The target is elongation factor P hydroxylase from Gammaproteobacteria.

Target sequence: MNSAIPSSRGLDAEEIASIFNAQFFEKYKTCLKGGAAEPLYEPAHGDAPAQIHFRDDYASSALHEVAHWCIAGPARRQQLDYGYWYNPDGRSGEAQAKFLQAEARPQALEWFFACAAGVTFRLSLDNLDAPNDPEMTRTFAAAVLEEARSFSQGGLPLRAQCFFEALRALSGACPKAESLRLTEADLR

Starting minibinder: MEKYKGMTKKEAVEAMKKEAREGGDLKEILIFFLLLIDPDNPEDRKYLKAMTDVFDEAKAERAAQQ

Structure prediction before any mutation:
């Protein structure tokens, strides 16, 4: 057993929340909490901070919600949200376009966070009318990969960059964002 | 957290380097350090980078010894 220099390890949801809360509670009045049956975002009001609730104690669920939070603009962060980050219009083709528009970029960011935390990343298609369509899955995977390549070339959003680096510091699991090379094979 | 009270950002980075080399619990010092920095402040982001470099250097040292 080597205790002199820490090796890489996967972070649990409590560690992820501790990092998030240390970084963002005071400056953004936002906290990350586990234990919910379903995701919920409660905006700040009065002296109460905004609350990002993730499902149960799952590390992947925590990272998923933070990724959406990092993409959300100031207006979106002032709204109550039951974890449904897009509103499809009910048409199959239109629902697919809106799902891609709403989910590809946040899930690419979640992929970076998962690498940084030493957590397995998996695509999430739960909010699409036809979640078992292999063609839709391939289309979405391609969209996520394209967004991940864009992040590799142009950098992560500011909050996301700070969170990525803090996760990576504790886990030791991945290189700096600009050195991370994500490929289609990594989605298998 | 009491043992880190009063540290500057620079001192926290140095304490983390010491903990990393001695096999100490890095979570507590990292959490304390993150409470000191403002992610919107460019100078504080330099200290965050210095902190993450501690782990990159330690990992590189282990690889060089293998």

Every structure here is computed, and every gain or loss in binding is a prediction rather than a measurement.

Q: What does L35I do to the starting binder, the first reference?

A: The mutant is about level by the score, and the reference stays. Leucine and isoleucine at this helix 2 position both rest against target A22, so the contact appears to tolerate either branching pattern.

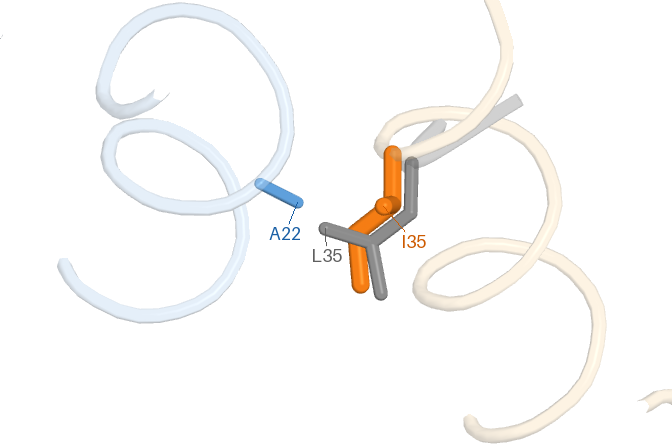
L35I beside target A22, with the old side chain gray, the new one orange and the target blue. The close-ups each come from a single predicted structure, whose polar contacts are dashed; the text goes by what most predictions agree on, which may be fewer bonds.

Q: How do L48V, K59L and R62Y fare together?

A: They are far inferior by the score and are dropped. In helix 3 of the reference, L48 lies against target C162 and E165, K59 grazes G172, and R62 hydrogen-bonds to the P6 backbone. The mutant shortens the first side chain and removes two positive charges. It has no reliable pose, so the responsible change is unknown.

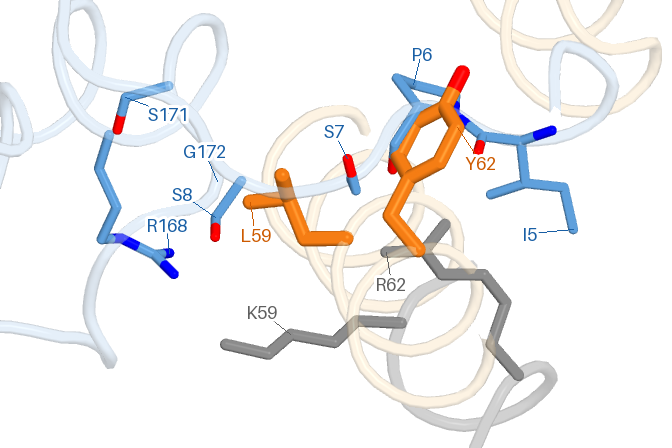
R62Y and K59L laid onto the earlier design's pose, near target P6, S7 and G172.

Q: What about D40E, in the loop between binder helices 2 and 3?

A: The score hardly moves, and D40 stays. Glutamate carries the same charge on a longer arm, and it retains both the hydrogen bond and the packing with target Y28.

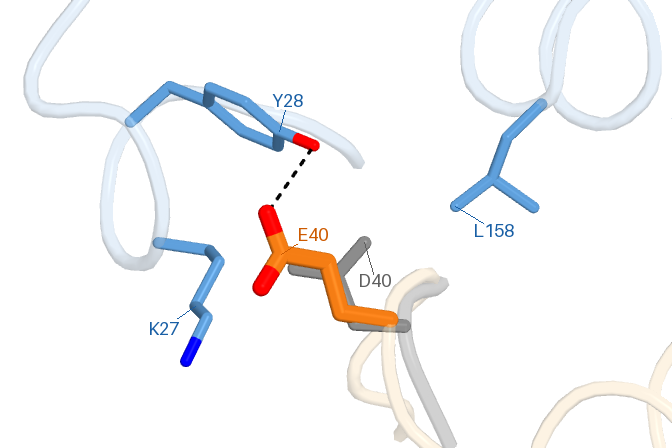
D40E with target K27, Y28 and L158.

Q: And D40H at the same position?

A: This mutant also ties with the reference, which stays. Histidine still leans on target Y28 but gives up the hydrogen bond, suggesting that neither that bond nor the negative charge is essential here.

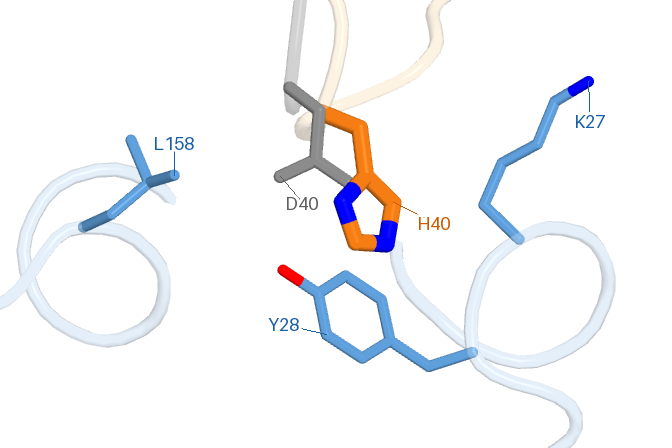
D40H with target K27, Y28 and L158.

Q: What happens with K59D?

A: It is inferior by the score and is not kept. Lysine only brushes target G172, and aspartate makes no lasting contact. Elsewhere, binder M51 gains contact with target E165, but binder D53 loses its salt bridge to K176. A short acid may suit this spot poorly because the nearby backbone carbonyls need hydrogen-bond donors.

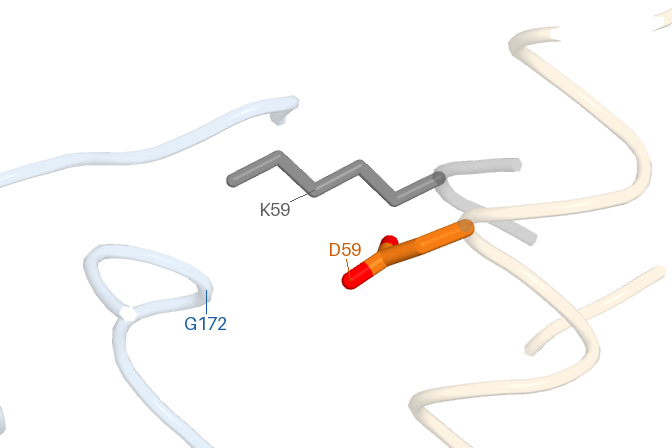
K59D near target G172.

Q: What comes of A20R, L26I and L48Y?

A: By the score the mutant is far inferior, so it is discarded. Binder A20, in helix 1, sits at the fringe of target A4 and I5, L26 in helix 2 touches P6, and L48 meets C162 and E165. Arginine and tyrosine add bulk and could crowd the interface, but no dependable pose emerges to show this.

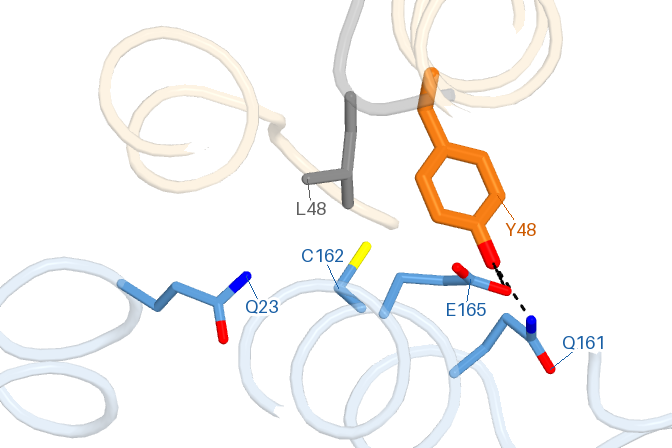
L48Y with target Q23, C162 and E165.

Q: How does the combination P39I, M51I and K59R compare?

A: It is superior by the score and becomes the reference, with all three changes. In the binder loop, I39 keeps proline's contacts with target F24 and C162 and adds Y28 and R159. R59 lies against target S7 and G172 and hydrogen-bonds to the A169 backbone. I51 loses methionine's contact with A169, which binder T52 picks up. Wider nonpolar packing and arginine's donors are plausible contributors, though neither is tested alone.

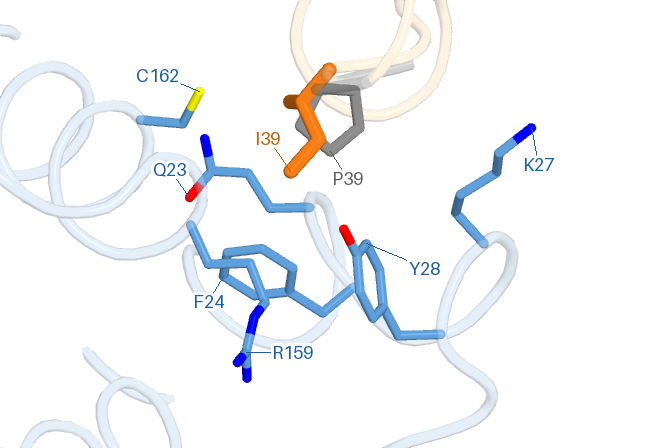
P39I among target F24, Y28, R159 and C162.

Q: Where do L30F, L35K and I39M leave the binder?

A: Far inferior by the score, so the reference holds. In helix 2, position 30 trades target I19 for A166 and A169, while K35 still touches A22. M39 keeps only C162, losing F24, Y28 and R159. Binder D40 swaps its hydrogen bond with Y28 for a salt bridge to target K27. Lost hydrophobic packing may be the cost, but the changes cannot be separated.

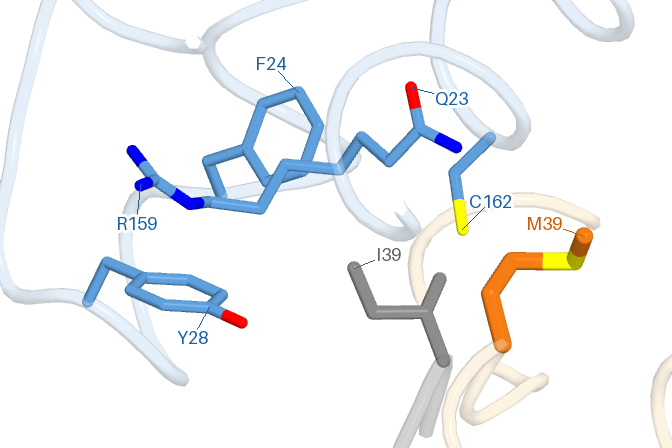
I39M with target F24, Y28, R159 and C162.

Q: What is the effect of L34V with F55L?

A: The pair proves far inferior by the score and is set aside. L34, in helix 2, spans target I19, A22, Q23 and A166, whereas valine misses A166. In helix 3, L55 only skims A169, on which phenylalanine rests. Binder I31 also loses target S18, I19 and A22, so the smaller side chains may unsettle the seating of helix 2.

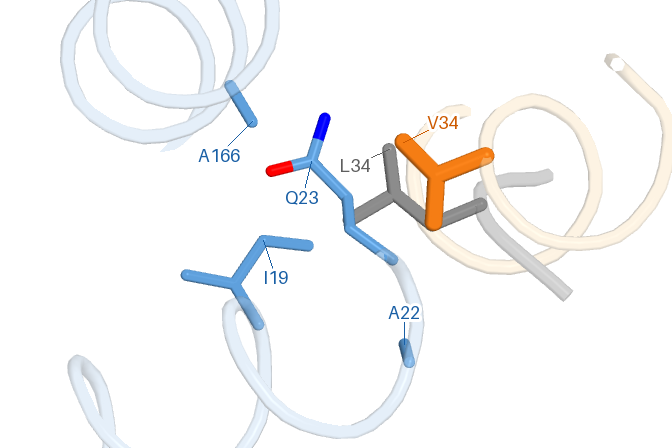
L34V with target I19, A22, Q23 and A166.

Q: And L34Y by itself?

A: The score rates it inferior, and L34 remains. Tyrosine keeps target A22, Q23 and A166 but loses I19. Binder I31 slips off S18 and I19, and binder R59 ends up near the like charge of target R168. The large, polar-tipped ring probably fits this largely nonpolar patch less well than leucine.

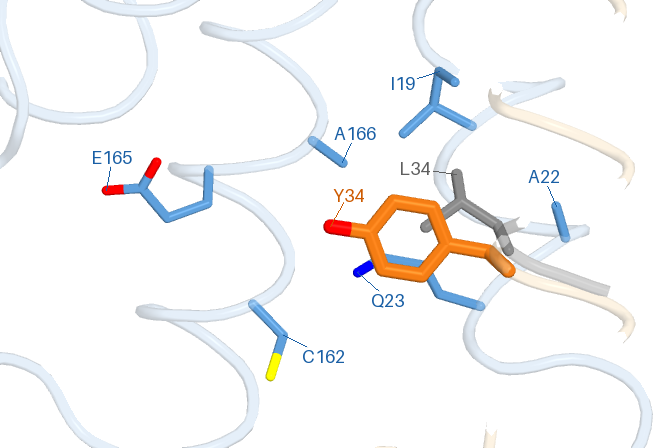
L34Y with target I19, A22, Q23 and A166.

Q: What follows from L34I plus R59D?

A: This mutant is far inferior by the score and goes no further. It alters the branching of the side chain against target I19 and A166, and replaces the arginine bonded to the A169 backbone with an acid. No trustworthy pose results. The outcome agrees with K59D, though isoleucine may share the blame.

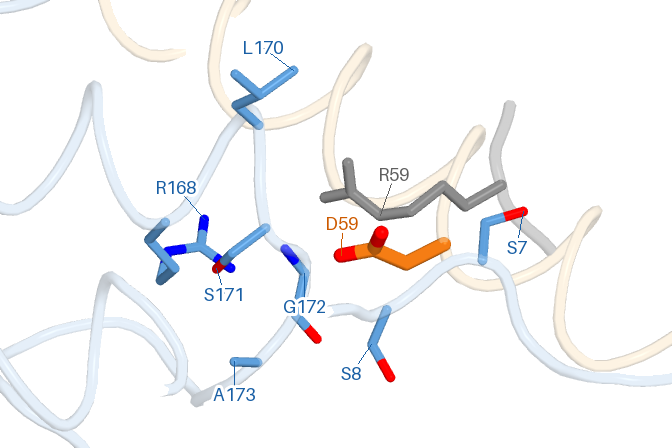
R59D laid onto the earlier design's pose, near target S7, R168 and G172.

Q: What does F33L do?

A: It comes out superior by the score and joins the reference. Neither side chain at this helix 2 position touches the target consistently. Binder D40 gains a salt bridge with target K27, while binder I39 loses Y28 and T52 loses E165. These contacts do not clearly explain the gain, which might come from the binder's internal packing.

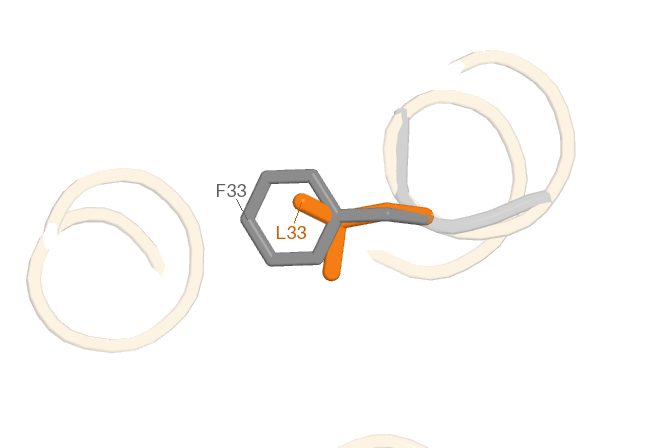
F33L, with no target residue close enough to be drawn.

Q: How do I51M and F55K perform together?

A: Superior by the score, they give a new reference. The restored M51 touches target A166, where isoleucine has no steady partner. K55 leaves phenylalanine's spot on A169, lies along target P6 and G172, and hydrogen-bonds to the backbones of S7 and L170, despite the like charge of R9 nearby. Binder D25 gains a salt bridge with that R9, and I39 regains Y28. Lysine's nonpolar stem and donor tip seem suited to exposed backbone, but M51 may contribute too.

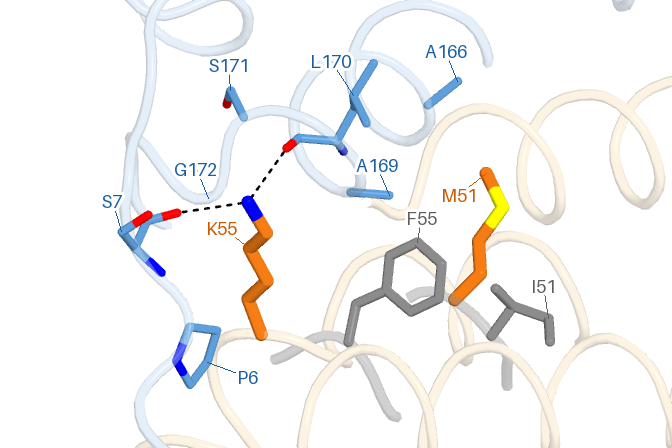
F55K and I51M with target P6, S7, A166, L170 and G172.

Q: What about K27E with I39L?

A: The mutant is far inferior by the score, and neither change is kept. Binder K27, in helix 2, forms a salt bridge with target E14 and lies against E15 and L170, so a glutamate there would probably be repelled. Leucine also reshapes the side chain facing target F24 and Y28. With no reliable pose, both explanations are tentative.

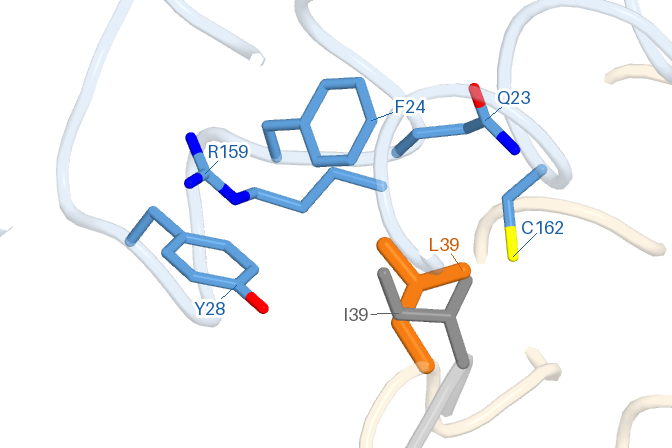
I39L with target F24, Y28, R159 and C162.

Q: What happens when R59Y is the only change?

A: Binding is predicted to suffer badly: the mutant is far inferior by the score, and R59 stays. In the current reference, arginine hydrogen-bonds to target S8 and the backbones of P6 and G172, and packs against P6. Tyrosine keeps only the packing. Binder K49 also loses its salt bridge to E165, and T52 its hydrogen bonds to E165 and R168. Arginine's reach and multiple donors appear to help anchor helix 3.

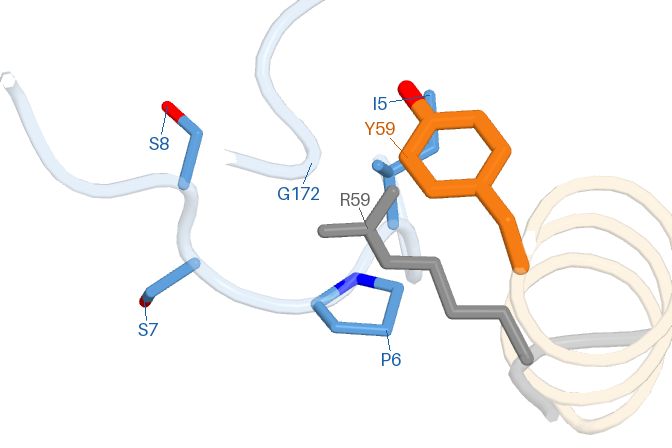
R59Y with target P6, S7, S8 and G172.

Q: How does the set L35I, R59E and R62K do?

A: It too is far inferior by the score and is dropped. I35 still meets target A22, but E59 loses arginine's hydrogen bonds and only grazes S7, and K62 lets go of I5. The same bonds from binder K49 and T52 disappear again. Since L35I alone makes little difference in the starting binder, suspicion falls on the other two, especially R59E.

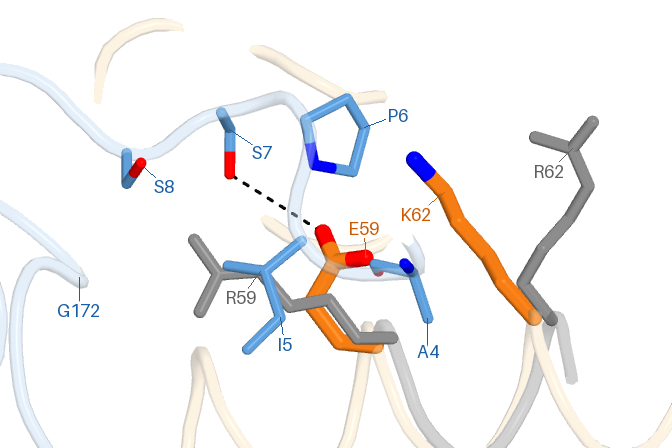
R59E and R62K with target I5, P6, S7, S8 and G172.

Q: What do E22K, L30Y and D53N bring?

A: A far inferior result by the score, leaving the reference in place. Binder position 22, in helix 1, loses a faint contact with target S3. Y30 keeps L170 but exchanges I19 for A169, echoing F30's departure from I19. In helix 3, the neutral N53 forfeits aspartate's salt bridges with target R168 and K176. Either the ring or the missing charge could be costly.

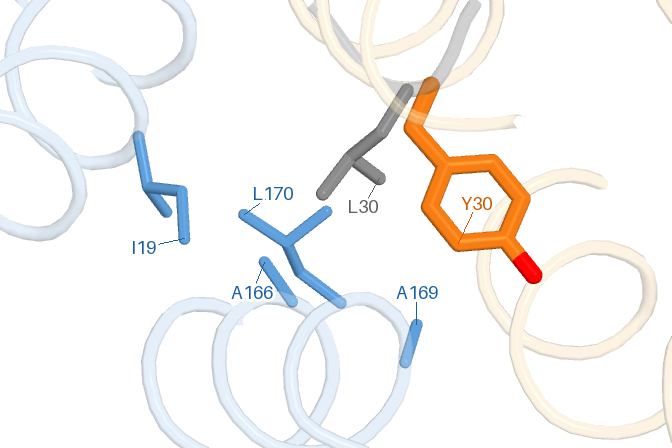
L30Y with target I19, A166, A169 and L170.

Q: And D53N together with K55N and R62L?

A: The mutant is inferior by the score and is not adopted. N53 hydrogen-bonds to target K176 in place of the salt bridges. The shorter N55 bonds to the A169 backbone rather than to S7 and L170, and position 62 moves from I5 to P6. Binder M51 also loses A166. The replacement contacts probably fail to make up for those lost, though no single change can be blamed.

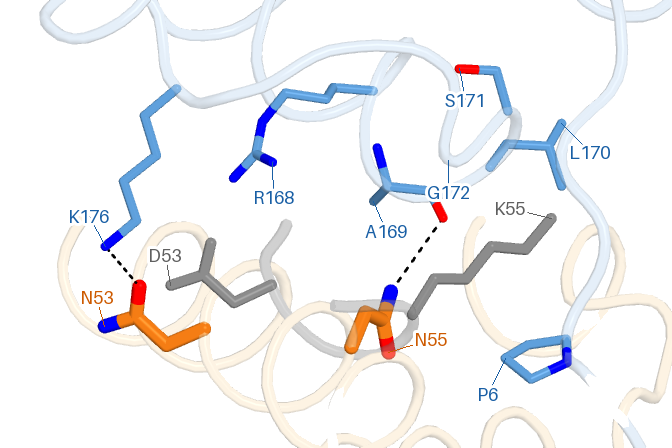
K55N and D53N with target R168, A169, L170 and K176.

The best design overall carries F33L, P39I, F55K and K59R, with position 51 back to methionine. It is far superior to the start by the score, and its interface is predicted with confidence.

Final sequence: MEKYKGMTKKEAVEAMKKEAREGGDLKEILIFLLLLIDIDNPEDRKYLKAMTDVKDEARAERAAQQ

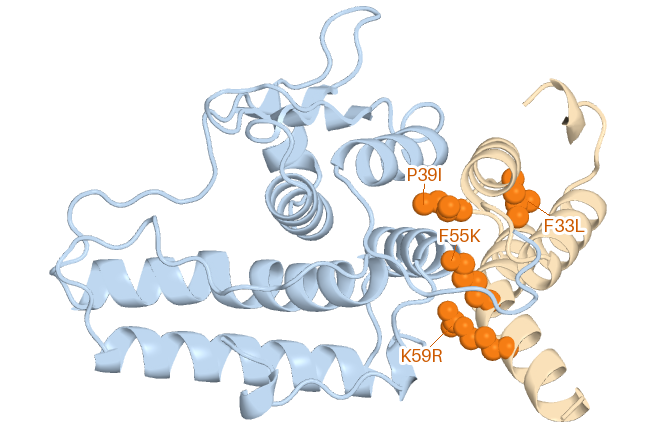
The final complex, with the target pale blue, the binder pale orange and the side chains that differ from the start as orange spheres.

For this target, the predictions favor aliphatic side chains on helix 2: binder L30, I31 and L34 covering target I19 and its neighbors. They also favor I39 against target F24, Y28, R159 and C162, with L48 and M51 on C162 and A166. Leucine beats phenylalanine at binder position 33 without touching the target, while positions 35 and 40 allow some latitude.

Around that core, they favor long, positive hydrogen-bond donors, K55 and especially R59, facing the target backbone at P6, S7, L170 and G172. The model also pairs opposite charges: binder K27 with target E14, K49 with E165, and D53 and D56 with R168, with D53 also reaching K176.

The clearest things to avoid, each tested alone, are tyrosine at 34 and aspartate or tyrosine at 59. Rings at 30, other replacements for L34, I39 or L48, an acid at 27 and loss of the charge at 53 also look unfavorable, but that evidence comes only from combined changes.